The target is a phage gp6-like head-tail connector family protein from bacteria.

Target sequence: MTLEQLKLHMHVTHSMEDPLIEMYMRWAESEIKDSVYPDDDTRNEEFFKDNSIFERGVFLLTSHYFQNRYAYSDIDYHDVPDGVLGAIQKLRGAYPYES

Starting binder sequence: SSLAMKYKAKIRLYRVIEERAKMVLAEVRQPGANKKTIKKKIQPLIEAVASSPEEKKEYEKLLKEEKFEEVLKLIEKKAKDEAQKNLEMYEKLQ

Structure prediction before any mutation:
Amino acid sequence: MTLEQLKLHMHVTHSMEDPLIEMYMRWAESEIKDSVYPDDDTRNEEFFKDNSIFERGVFLLTSHYFQNRYAYSDIDYHDVPDGVLGAIQKLRGAYPYES
Amino acid sequence: SSLAMKYKAKIRLYRVIEERAKMVLAEVRQPGANKKTIKKKIQPLIEAVASSPEEKKEYEKLLKEEKFEEVLKLIEKKAKDEAQKNLEMYEKLQ
Repeated sequence: MTLEQLKLHMHVTHSMEDPLIEMYMRWAESEIKDSVYPDDDTRNEEFFKDNSIFERGVFLLTSHYFQNRYAYSDIDYHDVPDGVLGAIQKLRGAYPYES
Repeated sequence: SSLAMKYKAKIRLYRVIEERAKMVLAEVRQPGANKKTIKKKIQPLIEAVASSPEEKKEYEKLLKEEKFEEVLKLIEKKAKDEAQKNLEMYEKLQ
């Protein structure tokens, strides 16, 4: 998912906070992946590429961070949107634990 | 005004960077910290906080050398100083 796509969905029309939104996007990507499967040498990164469930989860979590101006990205720490939790559950169910 | 909004946006950015750097530093100090995870968390902070390509290269060198505490402390200091500068500029507009 690109910054431009994310801003379109969030209705952000200026660039003043682009660095902050990009930081949140990287956090959201990491948190969702790590919630699906640990970040180790065995994680199948291709599973997340062009994955619409993953992209929707990243959008929702990034929007959540941006609205709340979070300093850290622990998914289990705060009330996350139900859409994020649902995306994680669907991704866990689809994840190819054996390649 | 547009200028005041720009200062406020910068203040927000740098305060988030400072707080995140503190949290990652605490994570580095925990037993079993994963280096790949730590690098993944630091890289976006470098990209957001660096004022020039030269400064970015300096931070990335420390990251490549796995000097995590050193680079995080530099990021924290830079973010704190930049937030203060922008706060002072914002207050002058009031």

Every structure and effect described here is predicted, and none rests on a measurement.

## Round 1: p.Thr37Arg

The mutation p.Thr37Arg, in the binder's second helix, brings a predicted gain over the starting design. Threonine has no lasting contact with the target, whereas arginine forms a salt bridge with target Asp34. The likely benefit is that a long, positive side chain reaches an acidic patch that the short, neutral one cannot. This variant becomes the parent sequence, the design on which the next mutation is made.

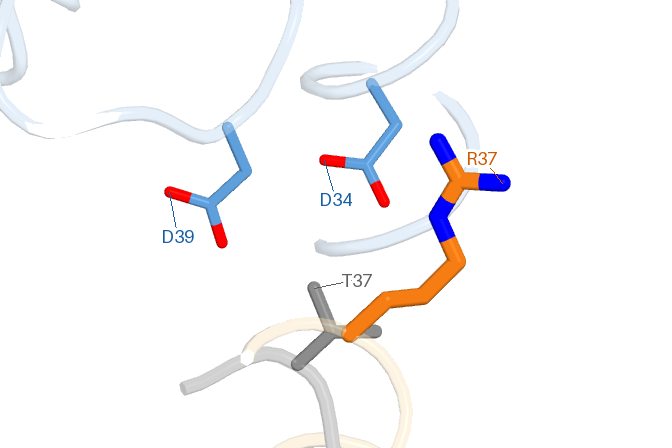
Close-up of p.Thr37Arg, with the old side chain in gray, the new one in orange, and target Asp34 and Asp39 in blue. Dashes in these pictures mark polar contacts in a single prediction; the text counts only contacts that most of the models share.

## Round 2: p.Glu47Asp

Shortening an acidic side chain in helix 2 with p.Glu47Asp is predicted to be advantageous. Both glutamate and aspartate form a salt bridge with target Arg26, so the local contacts do not explain the difference. Aspartate may give up less freedom of movement in making the same pair. Elsewhere, binder Arg12 gains contact with target Phe66. The mutation joins Arg37 in the parent sequence.

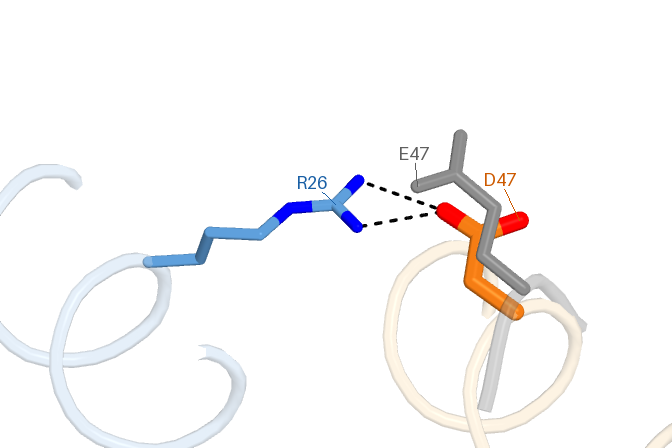
The p.Glu47Asp mutation, shown with target Arg26.

## Round 3: p.Pro44Ile

With p.Pro44Ile, also in helix 2, the design comes out far ahead in the prediction. Isoleucine lies against target Arg26 and Trp27, just as proline does. Its larger hydrophobic side chain plausibly covers the arginine's aliphatic stem and the indole ring better, and it supplies the backbone NH that proline lacks for helical hydrogen bonding.

The surrounding interface also shifts. Binder Lys41 gains a salt bridge with target Glu31, while binder Lys36 and Ala48 meet target Asp40 and Met23, respectively. Binder Ile17, Arg20 and Lys40 lose their respective contacts with target Met23, Ala71 and Asp34. Ile44 is carried forward with Arg37 and Asp47.

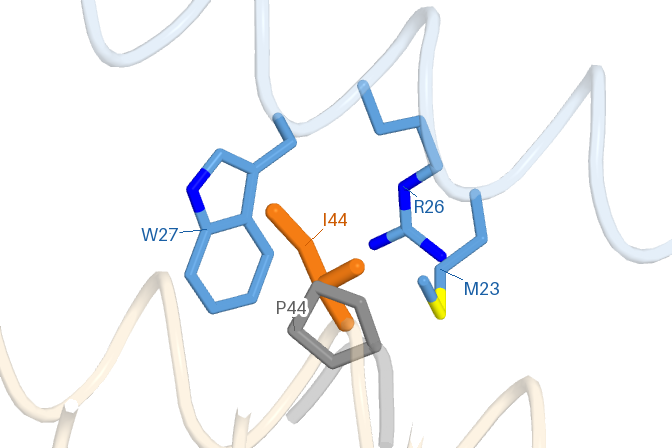
The p.Pro44Ile mutation, shown with target Met23, Arg26 and Trp27.

## Round 4: p.Gln43Asp

The neighboring mutation p.Gln43Asp is predicted to be tolerated, with no real change. Glutamine only grazes target Arg26, and aspartate forms a salt bridge with it. However, binder Lys40 loses its bridge to target Asp39 and moves from the like charge of target Arg43 toward that of Arg26. These effects may cancel. The parent sequence keeps Gln43.

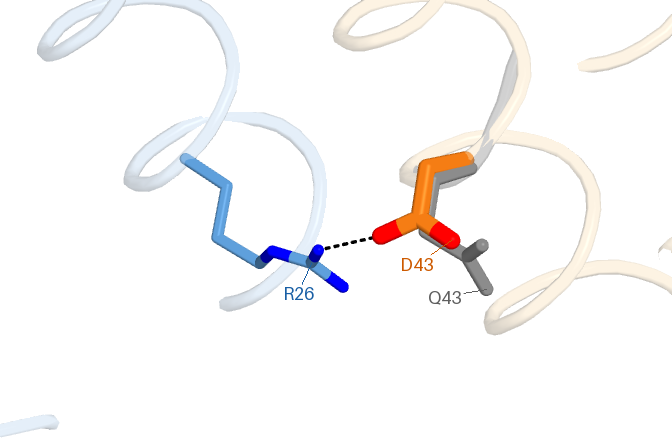
Target Arg26 and the binder mutation p.Gln43Asp.

## Round 5: p.Arg20Ile

In helix 1, p.Arg20Ile gives a predicted loss. Arginine lies along target Tyr24, Trp27 and Ser73 and hydrogen-bonds to the serine. Isoleucine touches Trp27 and Ala71 but gives up Tyr24 and Ser73. Among other shifts, binder Leu45 loses contact with target Trp27. The site seems to suit a long side chain that can run past the aromatic rings and end in a polar group. Arg20 stays.

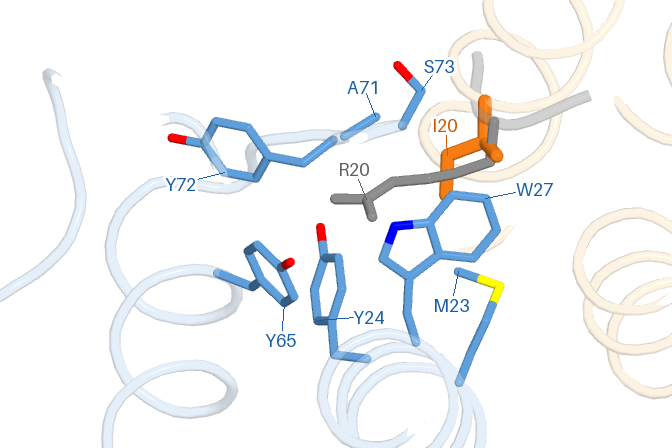
Close-up of p.Arg20Ile with target residues including Tyr24, Trp27, Ala71 and Ser73.

## Round 6: p.Leu45Ile

The helix 2 mutation p.Leu45Ile comes out level with the parent sequence in the prediction. Either isomer rests against target Trp27, which suggests that hydrophobic contact here does not depend on where the side chain branches. Farther away, binder Arg12 trades target Phe66 for Arg69 and Tyr70. The mutation is not kept.

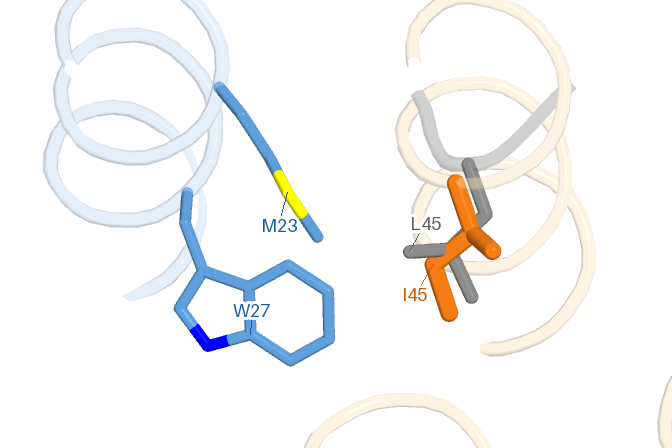
The p.Leu45Ile mutation, shown with target Met23 and Trp27.

## Round 7: p.Lys40Arg

Neither a gain nor a loss is predicted for p.Lys40Arg in helix 2. Lysine pairs with target Asp39. Arginine retains that salt bridge, adds one to target Asp34 and hydrogen-bonds to target Ser30, although it too sits near the positive charge of target Arg43. The cost of desolvating and ordering these polar groups may offset the added contacts. Lys40 remains in the parent sequence.

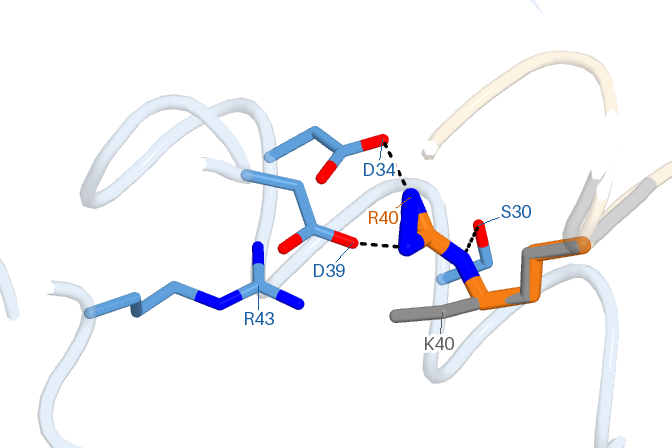
Close-up of p.Lys40Arg with target Ser30, Asp34, Asp39 and Arg43.

## Round 8: p.Met23Leu

In the binder's first helix, p.Met23Leu is predicted to be neutral. Methionine touches Ser73 in a target loop, while leucine has no persistent partner. The methionine contact therefore appears to contribute little. The parent sequence is unchanged.

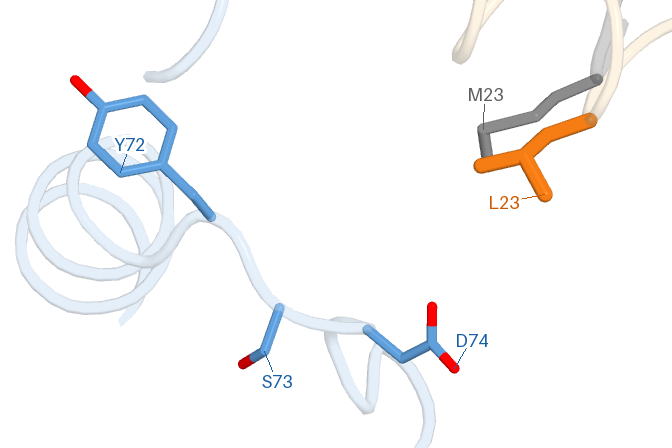
The binder mutation p.Met23Leu, shown with target Tyr72, Ser73 and Asp74.

## Round 9: p.Ile44Asp

Placing a charge in helix 2 with p.Ile44Asp is predicted to be severely damaging. Aspartate forms a salt bridge with target Arg26 but gives up isoleucine's packing against that residue and Trp27. Binder Val24 also loses target Trp27, and binder Arg20 loses target Tyr24, although other helix 1 contacts appear. A charge pair apparently cannot replace nonpolar cover here, and holding a carboxylate beside the indole ring is probably costly. Ile44 is retained.

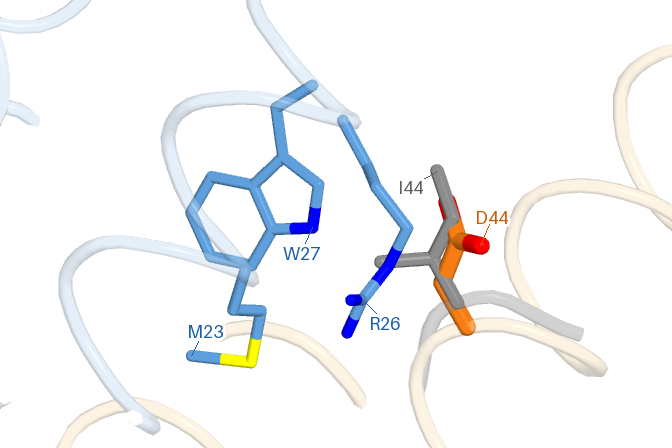
Close-up of p.Ile44Asp with target Met23, Arg26 and Trp27.

## Round 10: p.Arg12Pro

The prediction puts p.Arg12Pro, in helix 1, about even with the parent sequence. Arginine forms a salt bridge with target Glu17, touches Leu20 and Phe66, and hydrogen-bonds to the Phe66 backbone. Proline instead sits against target Leu20, Arg69 and Tyr70, while binder Val16 and Ile17 gain contact with target Met23. The new packing may balance the lost polar bonds and proline's usual cost in a helix. The mutation is not carried forward.

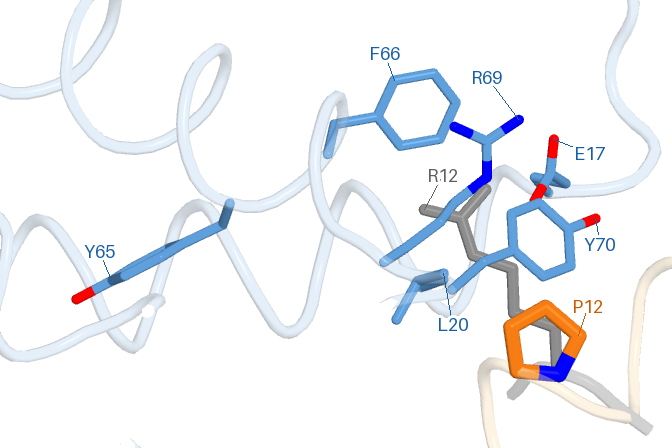
The p.Arg12Pro mutation with target residues including Glu17, Leu20, Phe66, Arg69 and Tyr70.

## Round 11: p.Leu13Arg

At the next position along helix 1, p.Leu13Arg is predicted to be tolerated without benefit. Leucine and arginine both contact target Pro19 and Leu20. Arginine's methylene groups probably stand in for leucine while its charged end stays in water. The parent sequence keeps Leu13.

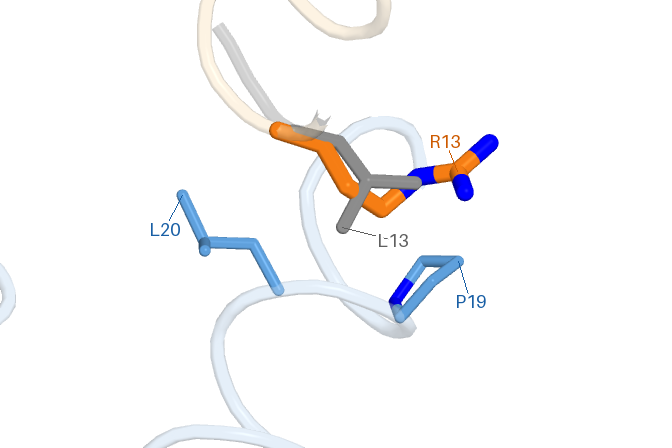
Target Pro19 and Leu20 and the binder mutation p.Leu13Arg.

## Round 12: p.Lys41Met

Removing a helix 2 charge with p.Lys41Met leaves the prediction essentially unchanged. Lysine lies against target Trp27 and pairs with Glu31. Methionine preserves the tryptophan contact and touches target Ser30, but cannot form the salt bridge. Binder Lys40 meanwhile picks up a bridge to target Asp34, which may compensate. Lys41 stays.

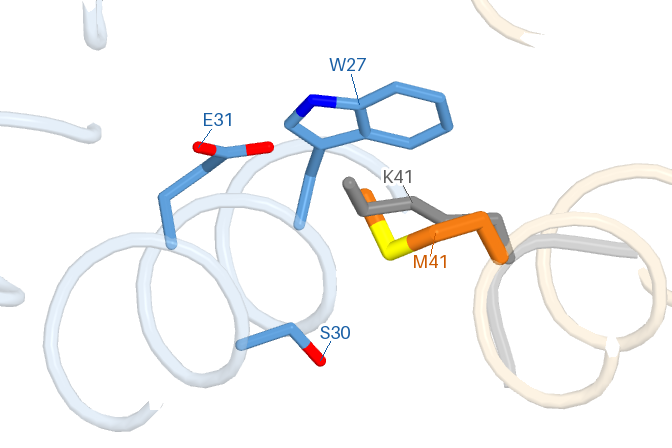
Close-up of p.Lys41Met with target Trp27, Ser30 and Glu31.

## Round 13: p.Val16Asn

The helix 1 mutation p.Val16Asn comes out neither ahead nor behind in the prediction. Asparagine keeps valine's contacts with target Leu20 and Tyr24 and adds a hydrogen bond to the tyrosine. That bond may just repay the cost of taking an amide out of water. Val16 remains in the parent sequence.

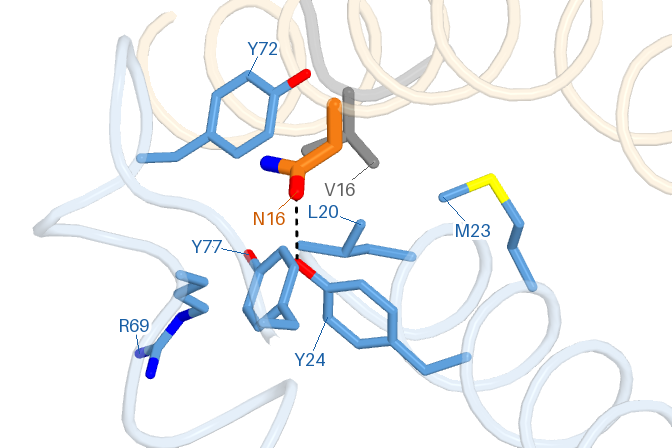
The p.Val16Asn mutation with target residues including Leu20, Met23 and Tyr24.

## Round 14: p.Glu19Met

No appreciable change is predicted for p.Glu19Met, also in helix 1. Glutamate leans on target Tyr72 without forming a salt bridge, and methionine extends the contact to target Ala71. This part of the target loop seems indifferent to the choice between an acidic and a nonpolar side chain. The mutation is not adopted.

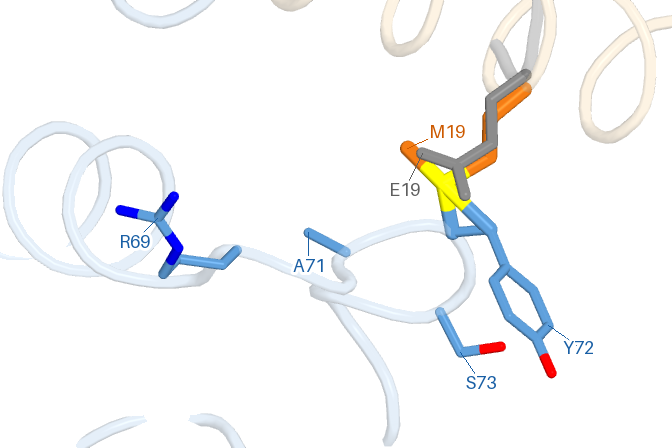
Close-up of p.Glu19Met with target Arg69, Ala71, Tyr72 and Ser73.

## Round 15: p.Lys36His

Near the start of helix 2, p.Lys36His is predicted to be neutral. Both residues touch target Asp39 and Asp40, but only lysine forms a salt bridge with Asp41. Binder Arg20 also loses contact with target Tyr24. The lysine's bridge may be worth little, as is common for charge pairs on exposed loops. The parent sequence retains Lys36.

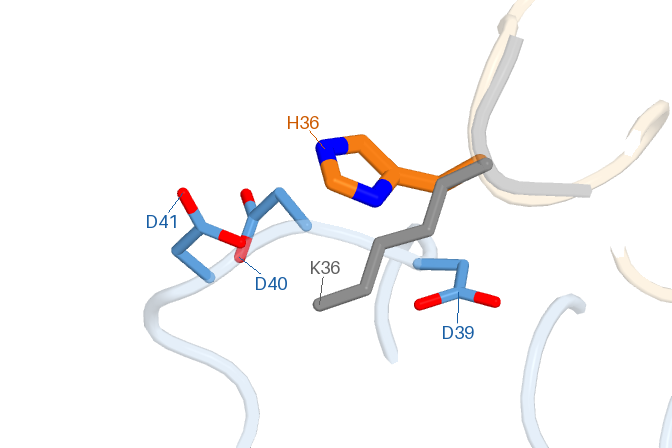
The p.Lys36His mutation, shown with target Asp39, Asp40 and Asp41.

## Round 16: p.Met23Arg

With p.Met23Arg in helix 1, the binder roughly matches the parent sequence in the prediction. In place of methionine's contact with target Ser73, arginine bridges to target Asp74 and Asp76 and rests against Tyr77. Elsewhere, binder Ala9 loses target Glu17, and binder Arg12 moves from target Phe66 to Arg69 and Tyr70. The contacts seem to be redistributed without net benefit, and the mutation is not kept.

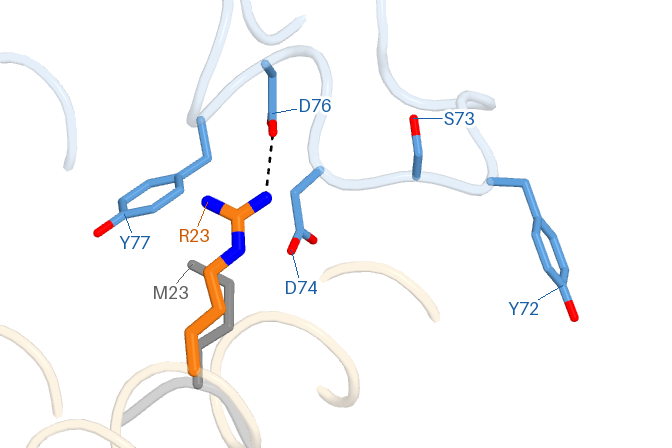
Close-up of p.Met23Arg with target Tyr72, Ser73, Asp74, Asp76 and Tyr77.

## Round 17: p.Arg12Ile

The helix 1 mutation p.Arg12Ile is predicted to be tolerated, with no net effect. Arginine's contacts with target Glu17, Leu20 and Phe66 give way to isoleucine packing against target Arg69 and Tyr70. As with proline, nonpolar contact with these residues appears to be an adequate substitute. Arg12 stays in the parent sequence.

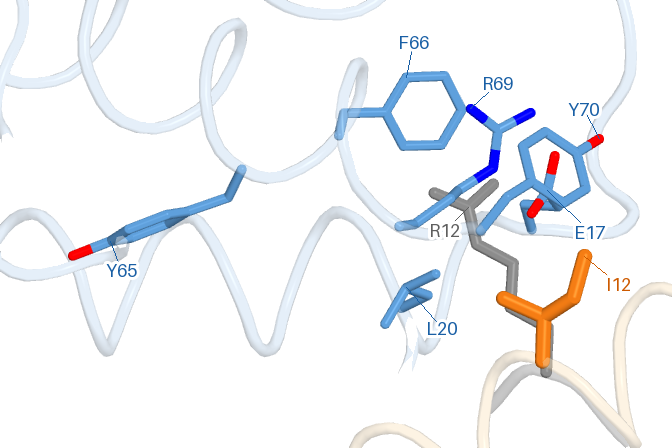
The p.Arg12Ile mutation with target residues including Glu17, Leu20, Phe66, Arg69 and Tyr70.

## The resulting design

The best design of the series carries p.Thr37Arg, p.Glu47Asp and p.Pro44Ile, and comes out far ahead of the starting binder in the prediction. Its interface is modelled with confidence.

Final binder sequence: SSLAMKYKAKIRLYRVIEERAKMVLAEVRQPGANKKRIKKKIQILIDAVASSPEEKKEYEKLLKEEKFEEVLKLIEKKAKDEAQKNLEMYEKLQ

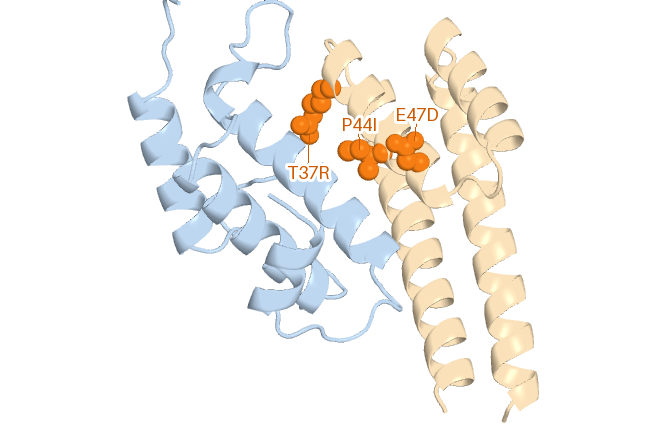
The whole final complex, with the target in pale blue, the binder in pale orange, and side chains that differ from the start as orange spheres.

## What the predictions favor

Above all, the predictions favor nonpolar cover for target Trp27 and the adjacent Arg26. Binder position 44 shows the largest effects, with isoleucine far ahead of both proline and aspartate. Binder Arg20, Val24, Lys41 and Leu45 also surround the tryptophan. At position 20, arginine is preferred to isoleucine, probably because it combines reach across the aromatic surface with a hydrogen bond to target Ser73.

Around this center, the predictions favor complementary charge at particular sites. Binder position 37 benefits from a long, positive side chain, and in the final model its arginine pairs with target Glu31, Asp34 and Asp74. At binder position 47, the shorter aspartate is favored over glutamate opposite target Arg26.

Binder positions 12, 13, 16, 19, 23, 36, 40, 41, 43 and 45 accept the individual substitutions tried, and extra salt bridges from 23, 40 or 43 bring no predicted gain. The choices to avoid are proline or aspartate at 44, even though the aspartate forms a salt bridge, and trading the long, polar-tipped Arg20 for a short hydrophobic side chain such as isoleucine.